# Fitting a nanobody to a Mesorhizobium nucleotidyltransferase domain

A lone tryptophan sits on a helix at the site of interest, among leucines, aspartates and other residues drawn from helices, strands and loops. It belongs to the target, a nucleotidyltransferase domain-containing protein from Mesorhizobium, whose sequence here may cover just one domain.

Target: MFPPMHVPPAMRLRVPAEIKPLIDEIRVRLNPDSIWLFGSRARGDHRPDSDWDILVALPDDSEADLLDPLIGWSIQHDVGIPATILSTTSSALAASWDSRNTIAYDIARNGRRLDV

Starting nanobody: QVQLQESGGGLVMTGGSLRLSCAVSGRTFSLYVVAWFRQAPGKEREFVSGMLWGSGTAYSADSVKDRFTISRDKTKNTVYLQMNSLKPEDTAVYYCAASGAGTLLDIDDESGYAYWGQGTQVTVSS

Co-folded model of the target and the binder:
Amino acid sequence: MFPPMHVPPAMRLRVPAEIKPLIDEIRVRLNPDSIWLFGSRARGDHRPDSDWDILVALPDDSEADLLDPLIGWSIQHDVGIPATILSTTSSALAASWDSRNTIAYDIARNGRRLDV
Amino acid sequence: QVQLQESGGGLVMTGGSLRLSCAVSGRTFSLYVVAWFRQAPGKEREFVSGMLWGSGTAYSADSVKDRFTISRDKTKNTVYLQMNSLKPEDTAVYYCAASGAGTLLDIDDESGYAYWGQGTQVTVSS
């Protein structure tokens, strides 16, 4: 399994046009190390009205209050694109990458890293 | 604040089914993950199943993933755990929990959940 910082090209994805405003706002508010698409939209088995599942990996020295789930909720609400936006640190993502029953495990198998 | 109230527990025979409900109230717009945990007598509390509130993406412990299904109804603000093919080892108090600040990547880590219900007893008899 490739580590999160060295994923193969097949796991990388250009930001889909329909969520570009959402991704732009994430970059401005959170200054992430990486942004990941997961869930049904990453697998390709979504319905047209499925929410977007997005994981944001922040620099390890980020203020702890940037991990507050209210920030992700506020971003999708303000932009008007329904999405579940989860935040963690880059080291936490790497630590859980191979751990069963984690979102990181799902991302490592089915996720896509967004090219930003 | 978020409040959680479980219901649907009870006594059931081996091989039977139950559906647990967790009513969610309060500031539900701040929910990320809702999960079920269980604690058998004399054991550590363990993760059963969890889901992303917004998308409905679900995760389950290996021991239950072919028998238990988590779901939710956003219009009723309710999370369900459908439990089929119950075994005596499923006997436990089942807790509904919701995410707070912290490491949401480890959805099986109880320390990432700030809101907890009171629990509902499930007893599976031989």

Every structure below is generated by a model, and every effect on binding is predicted from those structures rather than measured. Numbering runs sequentially along each chain, not by an antibody scheme. Each candidate is made from the best design so far, the incumbent, and compared with it. The first incumbent is the starting nanobody, which the model cannot place reliably on the target.

## Alanine 101 to arginine

Changing alanine 101 to arginine in CDR3 is expected to make little difference. A small methyl group becomes a long, positively charged side chain, but the binder's position remains uncertain, so no contact can be assigned to either. The incumbent stays.

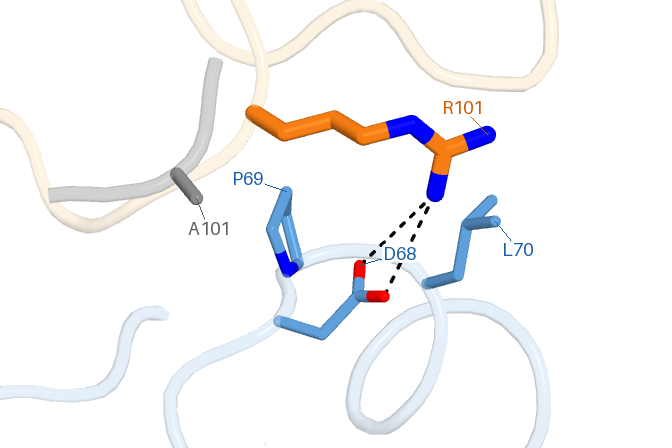
Alanine 101 to arginine near target Asp68, Pro69 and Leu70, with the old side chain gray, the new one orange and target residues blue. Throughout, dashed lines are the polar contacts of just the one model drawn; the text follows the consensus of the predictions, so the two can differ.

## Threonine 57 to tyrosine

In CDR2, threonine 57 to tyrosine is also predicted to be neutral. The mutation keeps a hydroxyl but moves it to the end of a large ring. Neither version docks convincingly, and threonine remains.

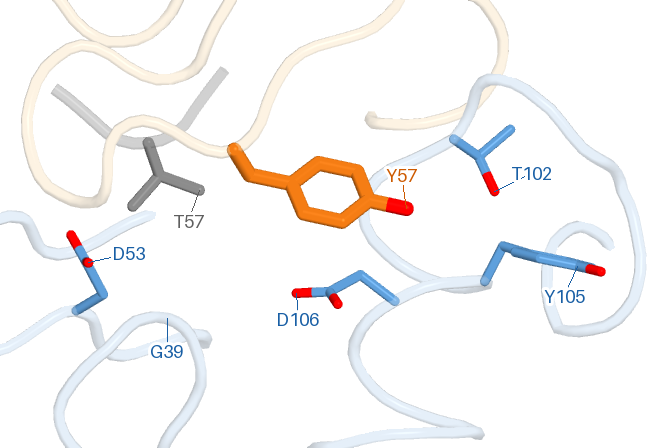
Threonine 57 to tyrosine, with target Gly39, Asp53, Thr102, Tyr105 and Asp106.

## Tyrosine 59 to histidine

Mutating CDR2 tyrosine 59 to histidine is expected to hurt. Histidine offers a smaller, more polar ring, but without a trustworthy pose there are no contacts to explain the loss. The candidate is dropped.

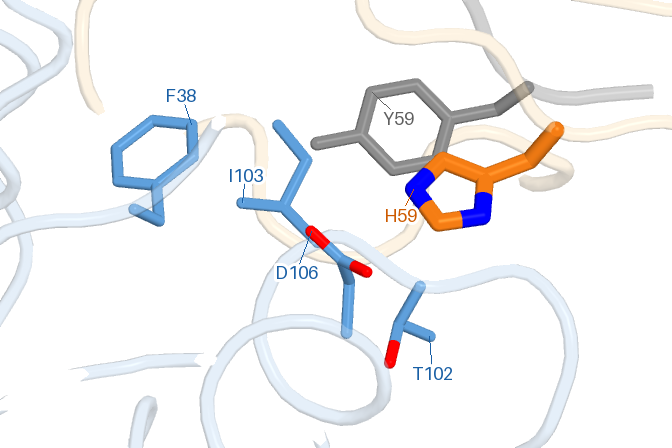
Tyrosine 59 to histidine, with target Phe38, Thr102, Ile103 and Asp106.

## Tyrosine 59 to arginine

Tyrosine 59 to arginine is likewise expected to hurt, and is discarded. A flexible, charged chain replaces the ring, and the docking is still unresolved. Taken with histidine, this hints that the position prefers a large, mostly nonpolar ring.

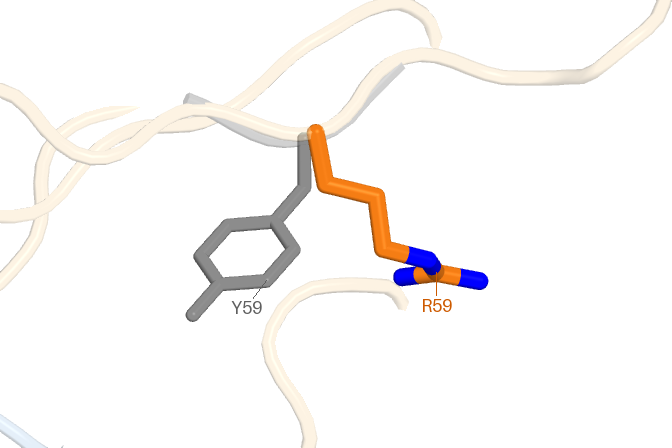
Tyrosine 59 to arginine, with the old binder laid onto the new pose and no target residue near enough to draw.

## Tyrosine 59 to glutamine and leucine 104 to valine

Together, tyrosine 59 to glutamine and CDR3 leucine 104 to valine are expected to hurt. No dependable pose emerges. The result fits a preference for a ring at binder position 59, although the shorter valine could also be responsible. Neither mutation is kept.

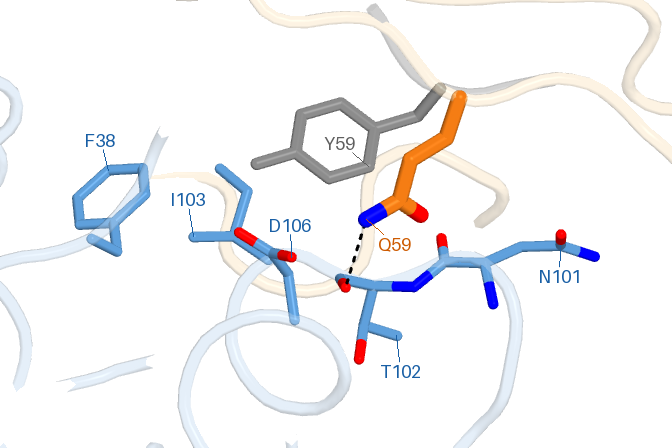
Tyrosine 59 to glutamine, with target Phe38, Asn101, Thr102, Ile103 and Asp106.

## Serine 55 to histidine

The model expects serine 55 to histidine, in CDR2, to hurt. A ring needs much more room than serine's hydroxyl, so crowding is conceivable, but the uncertain docking cannot confirm it. The starting design remains the incumbent.

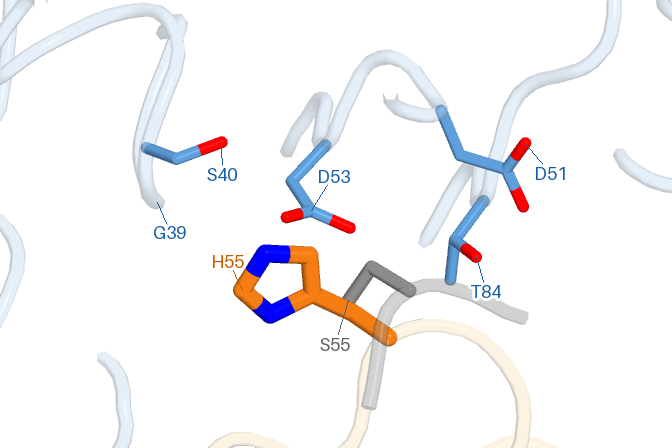
Serine 55 to histidine, with target Gly39, Ser40, Asp51, Asp53 and Thr84.

## Phenylalanine 29 to serine

Phenylalanine 29 to serine, in CDR1, leaves predicted binding about where it was. This candidate does settle into a pose, with the serine against the target's Trp73. A definite placement evidently need not mean stronger predicted binding, and the mutation is not adopted.

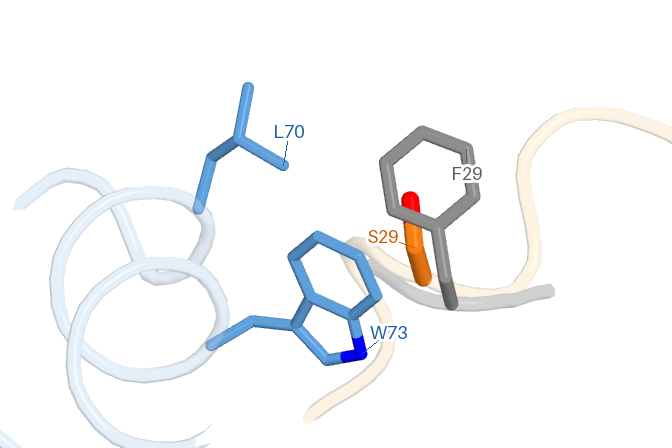
Phenylalanine 29 to serine, with target Leu70 and Trp73.

## Tyrosine 32 to phenylalanine and alanine 101 to arginine

Combining tyrosine 32 to phenylalanine in CDR1 with alanine 101 to arginine is expected to help. Unlike the incumbent, this candidate has a credible pose. Binder Phe32 rests on the target's Pro69 and Leu86, while binder Arg101 grazes the target's Asp68 and Pro69.

Removing tyrosine's hydroxyl plausibly suits that nonpolar patch, since burying a polar group without a partner is costly. Arginine alone made little difference, so the phenylalanine seems necessary, but whether it would suffice is untested. Both mutations enter the new incumbent.

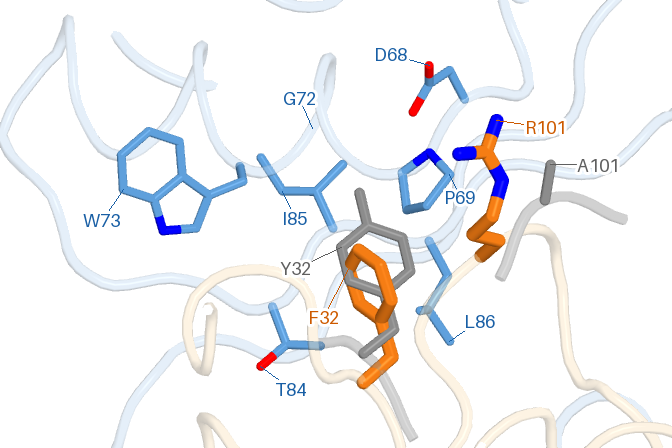
Tyrosine 32 to phenylalanine and alanine 101 to arginine, with target Asp68, Pro69, Gly72, Trp73, Thr84, Ile85 and Leu86.

## Glycine 102 to methionine and threonine 103 to glutamine

Little change is expected from the CDR3 pair glycine 102 to methionine and threonine 103 to glutamine. The methionine only brushes the target's Pro69, as glycine did. Threonine lay at the fringe of the target's Ser87 and Thr88, whereas glutamine leans on Thr88 and hydrogen-bonds to it. That bond may merely replace one to water. The incumbent stands.

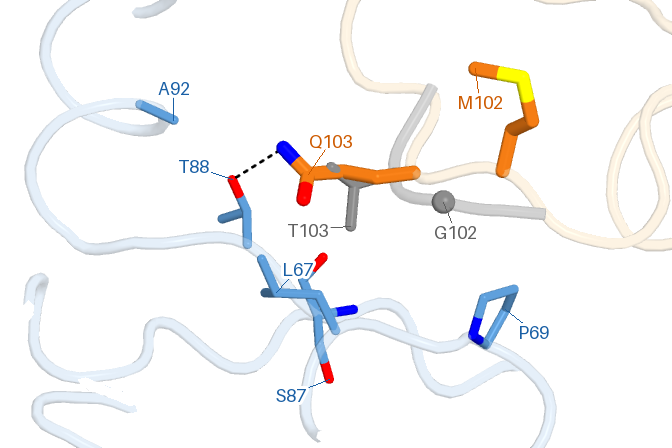
Glycine 102 to methionine and threonine 103 to glutamine, with target Leu67, Pro69, Ser87, Thr88 and Ala92.

## Aspartate 106 to asparagine

Aspartate 106 to asparagine, in CDR3, is predicted to be roughly neutral. The aspartate sits against the target's Thr102, while the uncharged amide only skims Thr102 and Ser96. Binder Ile107 also loses a backbone hydrogen bond to the target's Asn101. The charge appears dispensable in this background, but removing it gains nothing, so aspartate stays.

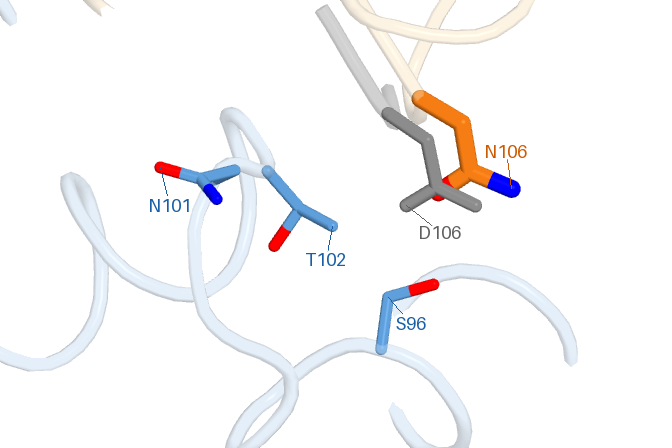
Aspartate 106 to asparagine, with target Ser96, Asn101 and Thr102.

## Valine 33 to isoleucine

Valine 33 to isoleucine, in CDR1, is expected to help. Valine makes no lasting contact with the target, and isoleucine, one carbon longer, just reaches the target's Leu86 and Ile103.

More happens nearby. Binder Phe32 leaves the target's Leu86 and gains Leu70 and Trp73, binder Arg101 settles against the target's Asp68, and binder Asp108 loses a hydrogen bond to the target's Asn101. The benefit may therefore come from reseating the loops as much as from isoleucine's own light contact. This candidate becomes the incumbent.

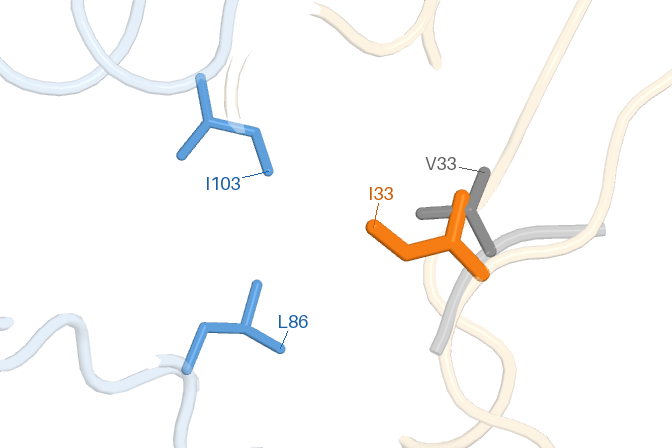
Valine 33 to isoleucine, with target Leu86 and Ile103.

## Isoleucine 107 to leucine

Changing isoleucine 107 to leucine in CDR3 is expected to help greatly. In the incumbent, isoleucine simply lies against the target's Asn101. Leucine makes a backbone-to-backbone hydrogen bond with that residue and nestles against the target's Thr102 and Ile103. Elsewhere, binder Leu52 gains contact with the target's Leu86, and binder Arg101 with the target's Leu70.

The two side chains are isomers, so shape is the likely explanation. Leucine branches one carbon farther from the backbone, which may let this stretch of CDR3 lie more snugly along the target's loop. The mutation is carried forward.

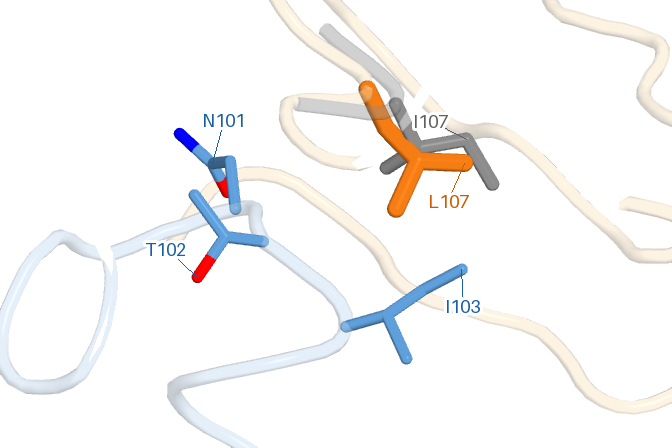
Isoleucine 107 to leucine, with target Asn101, Thr102 and Ile103.

## Arginine 101 to tryptophan

Arginine 101 to tryptophan is expected to hurt badly. The arginine now lies along the target's Asp68 and Leu70 and forms a salt bridge with Asp68. Tryptophan retains only the Leu70 contact. Binder Phe32, Leu52 and Leu105 also lose their hold on the target's Leu70, Leu86 and Leu55, respectively.

Arginine alone did little for the starting design, but in this pose its charge and flexible stem seem to matter, and a rigid ring may also displace its neighbors. Arginine stays.

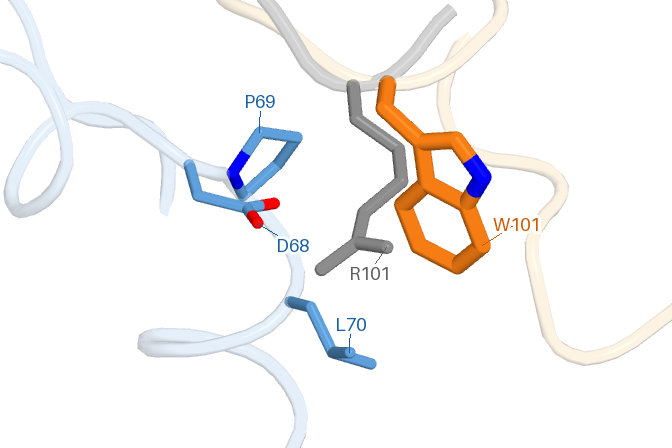
Arginine 101 to tryptophan, with target Asp68, Pro69 and Leu70.

## Tyrosine 59 to phenylalanine and threonine 103 to proline

No real change is expected from tyrosine 59 to phenylalanine with threonine 103 to proline. Phenylalanine keeps tyrosine's contacts with the target's Ile103 and Asp106, minus the hydrogen bond to Asp106. Proline gives up threonine's bond to the backbone of target Ser87 and meets target Leu67 instead. Binder Leu105 gains the target's Ser96, while binder Leu52 slips off the target's Thr84 and Leu86.

Alongside the earlier candidates, this suggests that the ring at binder position 59 matters more than its hydroxyl, though proline could be masking a loss. The pair is not retained.

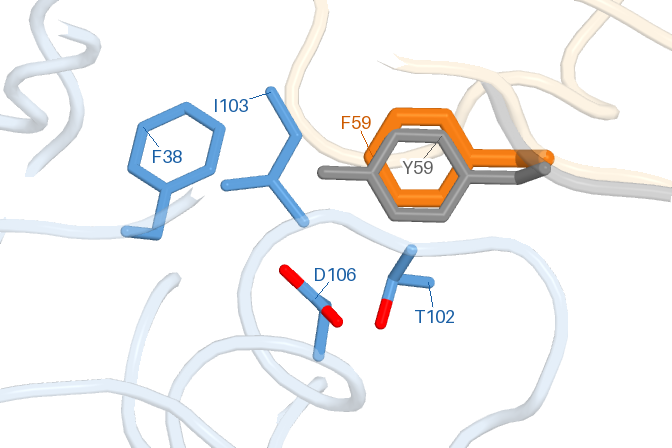
Tyrosine 59 to phenylalanine, with target Phe38, Thr102, Ile103 and Asp106.

## Aspartate 108 to leucine

Aspartate 108 to leucine, in CDR3, is expected to hurt. Both side chains touch the target's Asn101, but the surroundings shift. Binder Phe47 loses that same asparagine, and binder Leu52 exchanges the target's Thr84 and Leu86 for Asp53. A new salt bridge from binder Lys74 to target Asp51 does not make up the difference. A greasy residue may sit poorly beside this polar loop, and the candidate is set aside.

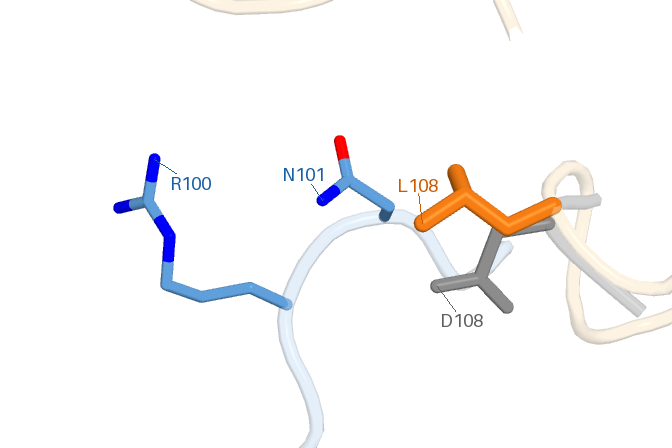
Aspartate 108 to leucine, with target Arg100 and Asn101.

## Phenylalanine 29 to leucine and aspartate 106 to asparagine

Paired, phenylalanine 29 to leucine and aspartate 106 to asparagine are expected to hurt. Binder residue 29 moves from the target's Leu70 to Trp73. Asparagine stays against the target's Thr102 but lacks the hydrogen bond that aspartate now makes to target Ser96. Binder Arg101 loses close contact with the target's Asp68 and Leu70, and binder Leu105 with the target's Leu55.

The asparagine was neutral in an earlier incumbent, but the interface has since changed, so neither mutation can be singled out. Both are dropped.

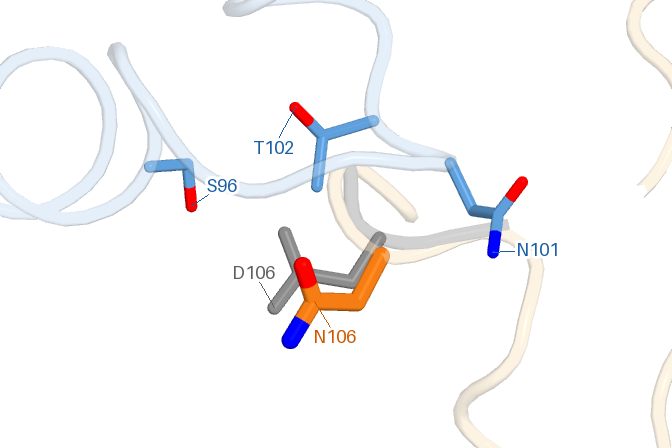
Aspartate 106 to asparagine, with target Ser96, Asn101 and Thr102.

## Threonine 57 to arginine and leucine 105 to histidine

Threonine 57 to arginine with CDR3 leucine 105 to histidine is expected to hurt severely. In the incumbent, the threonine hydrogen-bonds to the target's Asp53. The leucine fills a pocket lined by the target's Leu55, Thr88, Ala92, Ile103 and Ala104, and its backbone bonds to that of Ile103.

With both mutations, the model can no longer place the binder reliably. A polar ring in a largely nonpolar pocket is a natural suspect, but the long arginine could contribute too. The incumbent holds.

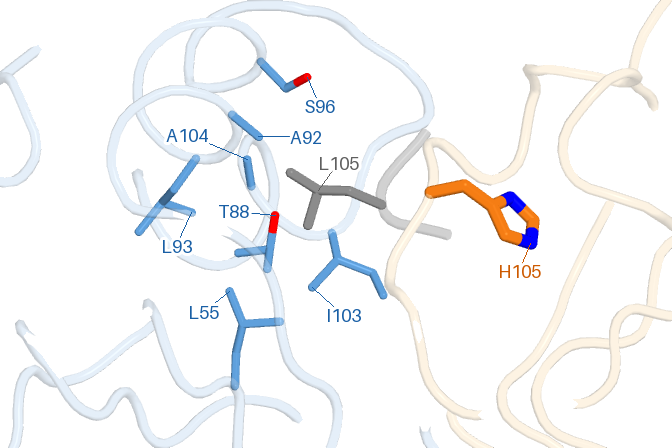
Leucine 105 to histidine, with the variant laid onto the earlier design's pose among target Leu55, Thr88, Ala92, Leu93, Ser96, Ile103 and Ala104.

## Phenylalanine 29 to tyrosine

Phenylalanine 29 to tyrosine is predicted to leave binding much the same. Phenylalanine rests on the target's Leu70, whereas tyrosine makes only glancing contact with the target's Trp73, and binder Leu105 loses the target's Thr88. As with serine earlier, the result suggests some tolerance at this position. Phenylalanine is kept.

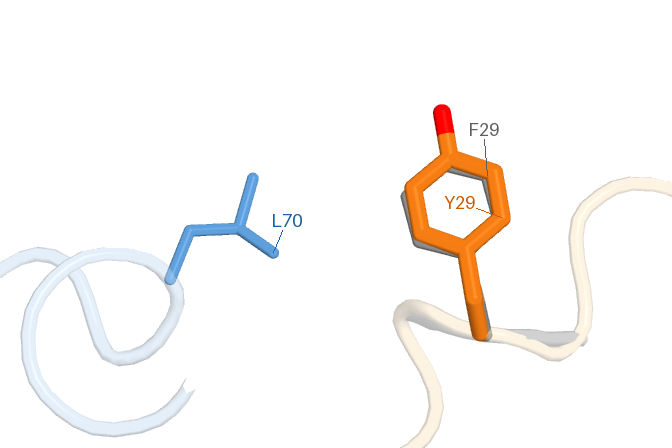
Phenylalanine 29 to tyrosine, with target Leu70.

## The resulting design

The best design overall carries tyrosine 32 to phenylalanine, valine 33 to isoleucine, alanine 101 to arginine and isoleucine 107 to leucine. It is predicted to bind far better than the start, with a confidently modelled interface.

Final nanobody: QVQLQESGGGLVMTGGSLRLSCAVSGRTFSLFIVAWFRQAPGKEREFVSGMLWGSGTAYSADSVKDRFTISRDKTKNTVYLQMNSLKPEDTAVYYCAASGRGTLLDLDDESGYAYWGQGTQVTVSS

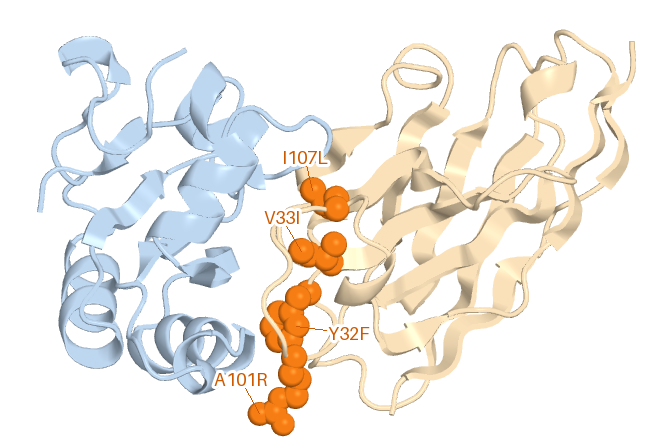
The whole final complex, with the target pale blue, the binder pale orange and side chains that differ from the start as orange spheres.

## What this target wants from a binder

The predictions favor a CDR3 that lies closely along the target's Asn101, Thr102 and Ile103, held by backbone hydrogen bonds. Binder Leu105 occupies the nonpolar pocket, and leucine is strongly preferred to isoleucine at binder position 107. Binder Asp106 and Asp108 supply the neighboring polar contacts.

Around the target's Asp68, Pro69 and Leu70, the models favor arginine at binder position 101 for the salt bridge, together with phenylalanine at 32 and isoleucine at 33. In CDR2, they favor a large aromatic ring at 59, against the target's Ile103 and Asp106. The small hydroxyl side chains of binder Ser55 and Thr57 bond to the target's Asp53, and binder Leu52 covers the target's Phe38, Thr84 and Leu86. The framework contributes Phe47 against target Asn101 and Asp62 paired with target Arg100, though neither was varied.

The predictions argue against tryptophan at binder position 101, leucine at 108, histidine at 55, and histidine or arginine at 59. Less certainly, since it was tested only in a pair, they discourage a polar ring at 105. Overall, they favor small refinements of nonpolar shape that preserve the salt bridge to the target's Asp68 and the close fit of CDR3.